A binder at this site had to cover a patch of nonpolar and aromatic side chains while accommodating the charged, flexible loops around it. Burying such a patch pays only if the shapes match and nearby polar groups still find partners. The target was a DUF2141 domain-containing protein, and the binder an antibody Fv.

Target sequence: MGLGAGLALPARAASLQLNFPDLKPVGQIAWAIHSDAAAWARRGPPLRSGVARVGSPVVVDLPAGQYGVMAYHDRNSDLKLNTLPIGLPTEPYGFSNNSRGRFGPPSWEAARFTLPAEGLQQSIRLR

Starting Fv: VH: QVQLVQSGAEVKKPGSSVKVSCKASGGTFSIPVAIWVRQAPGQGLEWMGRIITVSGTTNYAQKFQGRVTITADKSTTTAYMELSSLRSEDTAVYYCARMVVTLFFDGILDWGQGTLVTVSS VL: DIQMTQSPSTLSASVGDRVTITCRASQSISSYLAWYQQKPGKAPKLLIYKASSLQSGVPSRFSGSGSGTEFTLTISSLQPDDFATYYCQQYYSTRLTFGQGTKLEIK

All structures were modelled, and each verdict on binding was a prediction from the modelled interface, not a measurement. HC and LC mark the antibody's heavy and light chains, each numbered sequentially; residues without a chain label belong to the target. Each mutant was built on, and compared with, the incumbent, the best design up to that point.

The first mutant was HC Leu103Ile/LC Tyr32Asp. HC Leu103, in CDR-H3, sat against the nonpolar patch of Met70, Tyr72, Leu81, Tyr93 and Phe95, while LC Tyr32 lay against Lys80 and hydrogen-bonded to the Leu81 backbone. The calculation had no real preference, so the incumbent stayed. The isoleucine gained Ala71 but lost Leu81 and Tyr93, and the aspartate traded the tyrosine's contacts for a salt bridge to Lys80. Gains and losses may have cancelled.

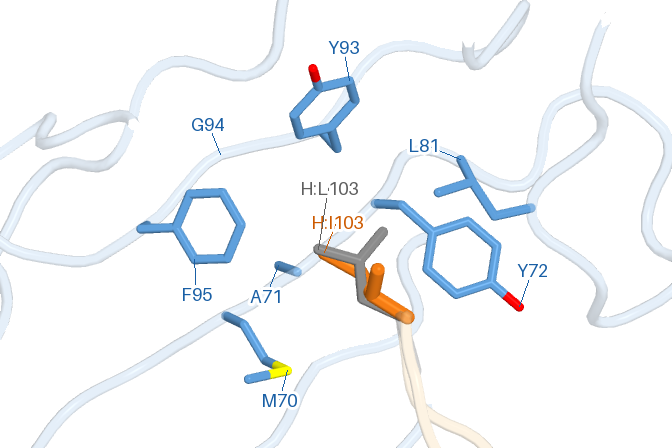
HC Leu103Ile beside Met70, Tyr72, Leu81, Tyr93 and Phe95, with the old side chain gray, the new one orange and target residues blue. Each close-up shows one of several predicted models, with close polar atoms joined by dashes; the text counts only contacts that most of the models share.

LC Tyr91Ser replaced a CDR-L3 ring that only grazed Lys80. It was favored by the calculation and became the incumbent. The serine made no persistent target contact, so direct interactions did not explain the gain; removing bulk may have let neighboring loops settle.

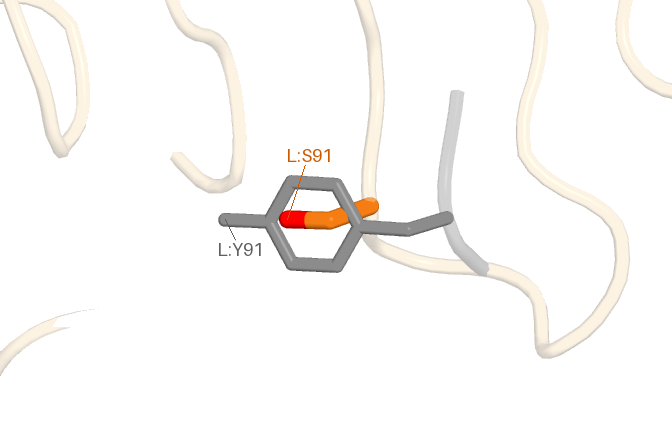
LC Tyr91Ser, with no target residue near enough to draw.

HC Ile52Val/Val101Gly/Leu103Pro altered residues that rested on Val51 and Leu79, on Leu79, and on the nonpolar patch, respectively. This mutant was expected to reduce affinity sharply. The valine lost Val51, the glycine made only glancing contacts, and the proline kept just Tyr72. Lost nonpolar burial was a likely cause, and glycine and proline may also have reshaped CDR-H3.

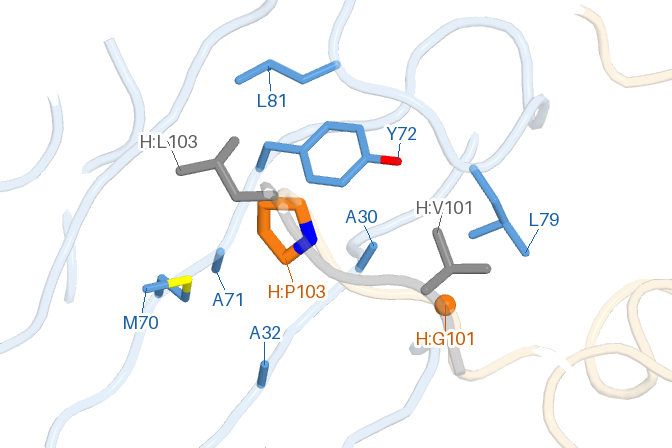
HC Leu103Pro and Val101Gly near Met70, Tyr72, Leu79 and Leu81.

In HC Pro32Met/Val33Ala/Leu103Phe, the original residues met Gly50, Leu79 and the patch, in that order. The calculation disfavored the combination. The methionine reached more of the target, but the alanine scarcely met Leu79, and the phenylalanine gave up Tyr72 while reaching Pro89 and Pro105. Neighboring HC Phe104 also lost Phe95, suggesting that the new ring crowded it.

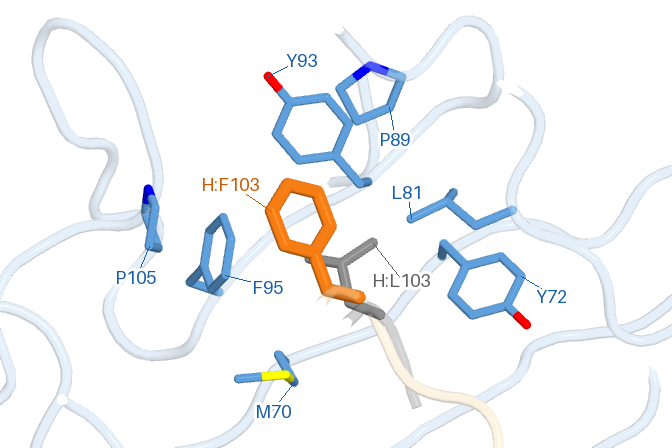
HC Leu103Phe among Met70, Tyr72, Pro89, Phe95 and Pro105.

HC Phe29Tyr/Arg50Lys changed a ring lying against Arg48 and an arginine that brushed Ser77, Asp78 and Leu79. Both replacements were conservative in chemistry, and together they were expected to reduce affinity. Neither new residue held a steady contact, so losing these peripheral interactions probably mattered, although the cost could not be divided between them.

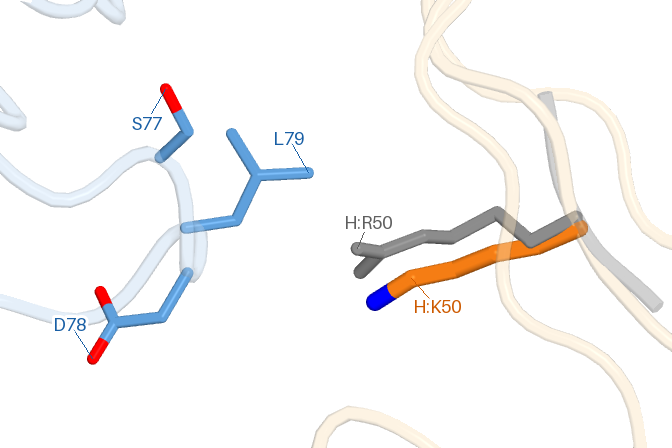
HC Arg50Lys near Ser77, Asp78 and Leu79.

Next came HC Ser30Arg/LC Gln55Leu. The serine had no stable target contact, and the glutamine, in CDR-L2, just skimmed Pro45. The calculation favored this pair, which became the incumbent. The leucine settled against Pro45, a natural nonpolar partner, while the arginine found no partner. HC Lys74 also lost a like-charge approach to Arg53. Better packing and less repulsion were both plausible explanations.

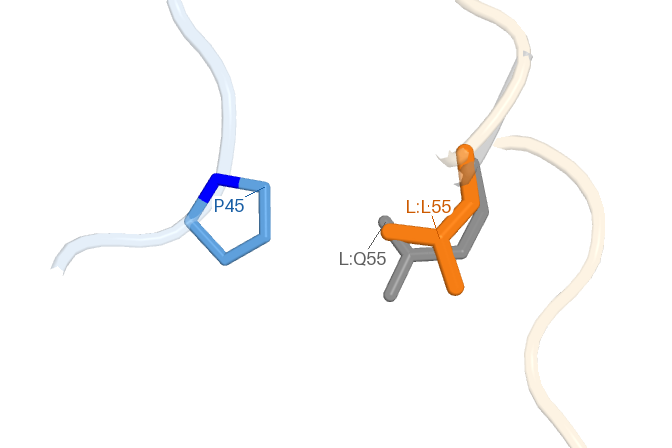
LC Gln55Leu beside Pro45.

HC Phe29Leu/Phe104Arg replaced a ring now only lightly touching Arg48 and another that contacted Arg43, Met70, Phe95 and Pro105. The mutant was strongly disfavored by the calculation. The leucine had no lasting contact. The arginine hydrogen-bonded to the Trp40 backbone, but lost Phe95 and brought positive charge close to Arg43. One hydrogen bond probably could not repay that repulsion and the missing aromatic packing.

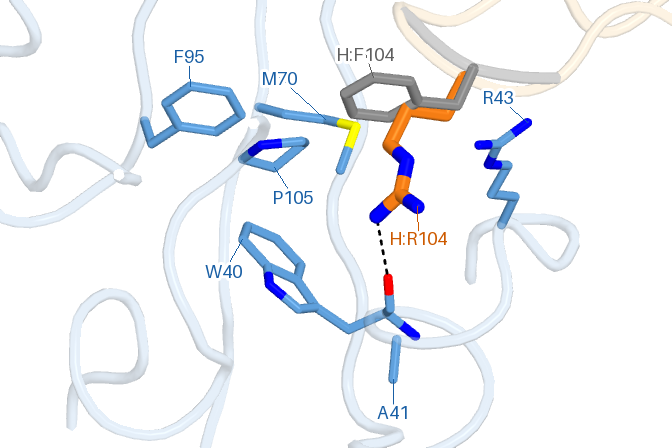
HC Phe104Arg with Trp40, Arg43, Met70, Phe95 and Pro105.

In HC Ile52Leu/LC Tyr49Arg, the isoleucine had bridged Val51 and Leu79, while the framework tyrosine had leaned on Arg43 and hydrogen-bonded to the Arg42 and Arg43 backbones. A large reduction in affinity was predicted. The leucine lost Val51, as valine had, and the arginine kept only the bond to Arg43. LC Leu55 also left Pro45. Both edges of the interface seemed to loosen, and a cation was probably ill suited to this arginine-bearing loop.

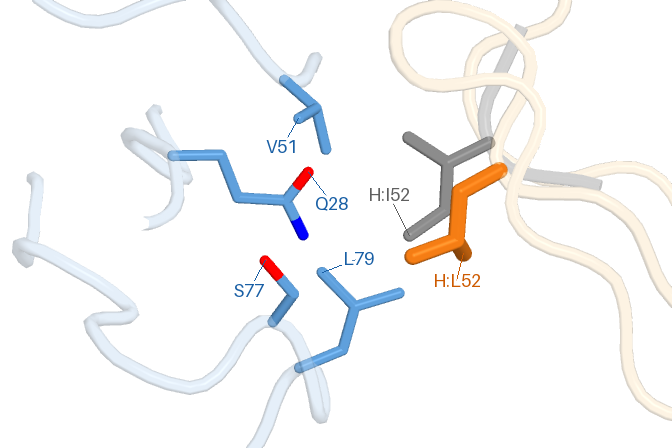
HC Ile52Leu near Gln28, Val51, Ser77 and Leu79.

HC Met99Phe/Leu103Ile/LC Leu96Tyr combined two positions lacking steady target contact with the patch-binding leucine, which by now also touched Ala71. It was expected to enhance affinity, and all three replacements were carried forward. The isoleucine kept all of the leucine's partners, the tyrosine grazed Leu79, and the phenylalanine stayed off the target. Elsewhere, HC Val101 gained packing against Tyr72, and LC Tyr92 against Lys80. The new rings may have braced the loops, but no single replacement could be credited.

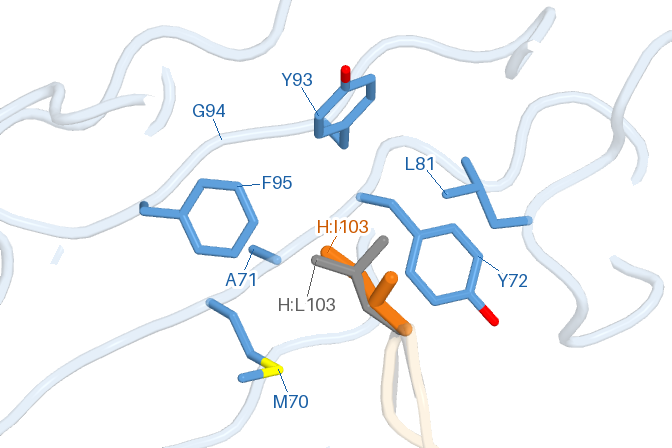
HC Leu103Ile against Met70, Ala71, Tyr72, Leu81, Tyr93 and Phe95.

LC Leu55Gln/Ser91Tyr restored two starting residues, where the leucine had covered Pro45 and the serine had brushed Lys80. The calculation disfavored this heavily. The glutamine hardly reached Pro45, and the tyrosine gained no firmer hold on Lys80. LC Tyr49 lost its Arg42 bond and Arg43 packing, and LC Tyr92 its Lys80 packing, suggesting that these positions also supported their neighbors.

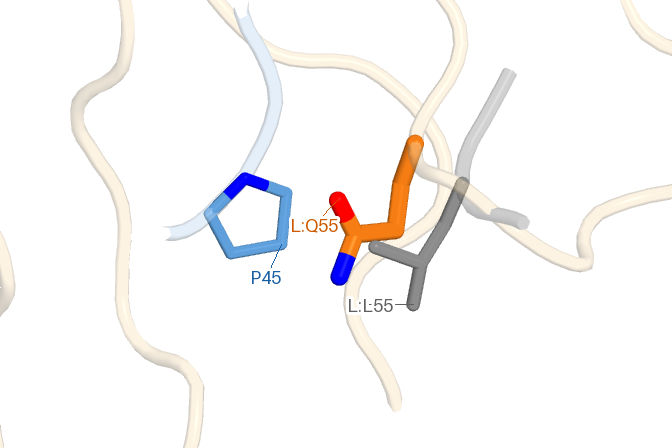
LC Leu55Gln beside Pro45.

HC Val54Tyr/Ile103Phe enlarged a CDR-H2 valine, which contacted Val51 and Arg53 and made a backbone hydrogen bond to the latter, along with the isoleucine on the patch. Predicted affinity fell. The tyrosine gained a hydrogen bond to Gln28, but the backbone bond disappeared. The phenylalanine missed Ala71 and Tyr72, and HC Phe104 again lost Phe95. That recurring pattern suggested a poor fit for a ring at HC 103, though neither mutant isolated it.

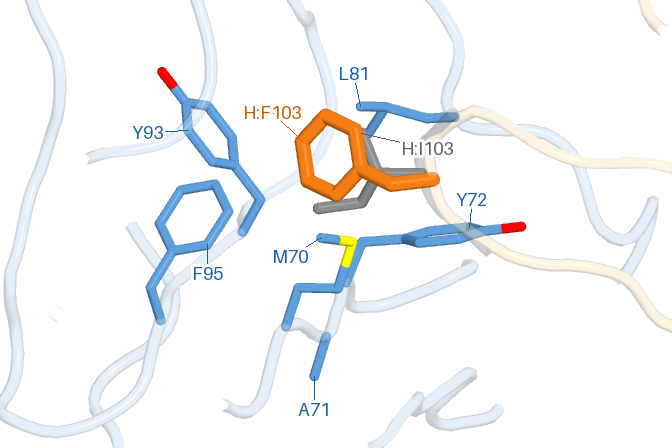
HC Ile103Phe among Met70, Ala71, Tyr72, Leu81, Tyr93 and Phe95.

HC Phe105Trp changed only the CDR-H3 ring lying over Gly44 and Pro45. It was disfavored by the calculation. Tryptophan kept that packing and added hydrogen bonds to the Arg43 and Gly44 backbones, but LC Tyr49 lost its bond to Arg42. The larger ring may have disturbed an arrangement that already satisfied this loop.

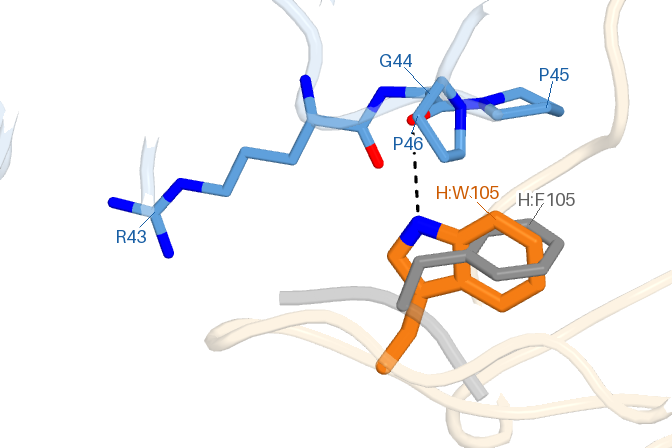
HC Phe105Trp along Arg43, Gly44, Pro45 and Pro46.

HC Phe105Thr put a small polar residue in place of the same ring on Gly44 and Pro45. The expected reduction in affinity was large. Threonine merely grazed Arg43, and HC Val101 lost Tyr72 and Leu79 as contacts shifted. Glycine and proline offer a shallow surface for a flat ring, and phenylalanine apparently fitted it better than either the larger or the smaller alternative.

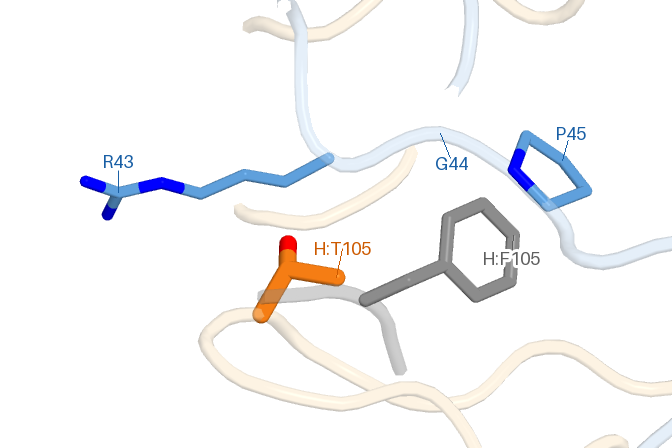
HC Phe105Thr near Arg43, Gly44 and Pro45.

In HC Pro32Leu/Val100Leu/LC Tyr96Asn, the proline had rested on Gly50, the valine on Pro46, and the tyrosine lightly on Leu79. The calculation came out strongly against this mutant. HC Leu32 added Val51, but HC Leu100 almost lost Pro46 and the asparagine had no steady contact. HC Val33 and HC Arg50 both left Leu79, and HC Ile52 left Val51, so the replacements probably unsettled the surrounding packing.

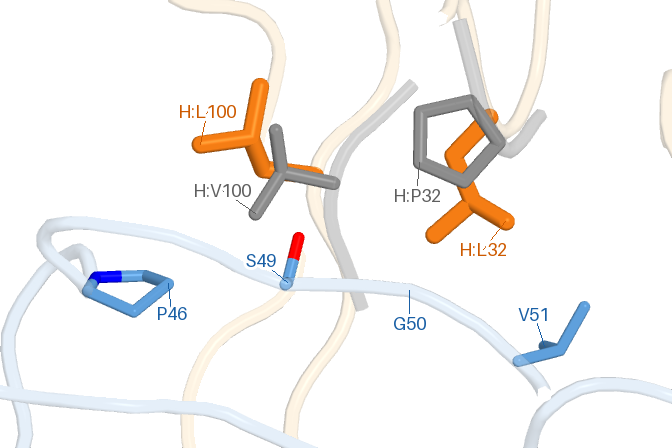
HC Pro32Leu and Val100Leu near Pro46, Ser49, Gly50 and Val51.

HC Phe104Tyr added a hydroxyl to the ring contacting Arg43, Met70, Phe95 and Pro105. Predicted affinity was essentially unchanged, and the incumbent stayed. Tyrosine kept the same partners, so the hydroxyl seemed tolerated without contributing anything.

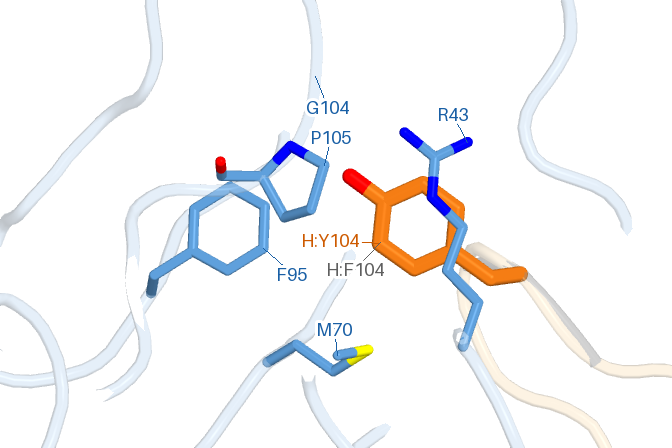
HC Phe104Tyr with Arg43, Met70, Phe95 and Pro105.

The best design overall carried HC Ser30Arg/Met99Phe/Leu103Ile and LC Gln55Leu/Tyr91Ser/Leu96Tyr. The calculation strongly favored it over the start, and its interface was modelled with confidence.

Final Fv: VH: QVQLVQSGAEVKKPGSSVKVSCKASGGTFRIPVAIWVRQAPGQGLEWMGRIITVSGTTNYAQKFQGRVTITADKSTTTAYMELSSLRSEDTAVYYCARFVVTIFFDGILDWGQGTLVTVSS VL: DIQMTQSPSTLSASVGDRVTITCRASQSISSYLAWYQQKPGKAPKLLIYKASSLLSGVPSRFSGSGSGTEFTLTISSLQPDDFATYYCQQSYSTRYTFGQGTKLEIK

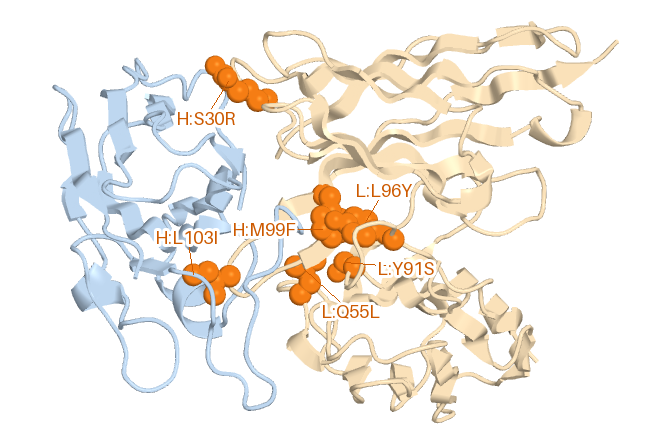
The final complex, with the target pale blue, the binder pale orange and side chains differing from the start as orange spheres.

The predictions favored an interface centered on CDR-H3: leucine or isoleucine at HC 103 on the patch around Met70 and Tyr72, phenylalanine or tyrosine at HC 104 against Phe95 and Arg43, and phenylalanine at HC 105 over Gly44 and Pro45. Around this core, the preferred designs kept compact nonpolar residues at HC 32, 33, 54, 100 and 101, isoleucine at HC 52 spanning Val51 and Leu79, and tyrosine at LC 49 bonding to the Arg42–Gly44 backbone. They also had leucine at LC 55 on Pro45, a small serine at LC 91, and rings at HC 99 and LC 96, though most of these were tested only in combination. The features to avoid, as predicted, were new positive charge beside Arg43, phenylalanine or proline at HC 103, lost cover over Leu79, and extra hydrogen bonds gained at the expense of existing contacts.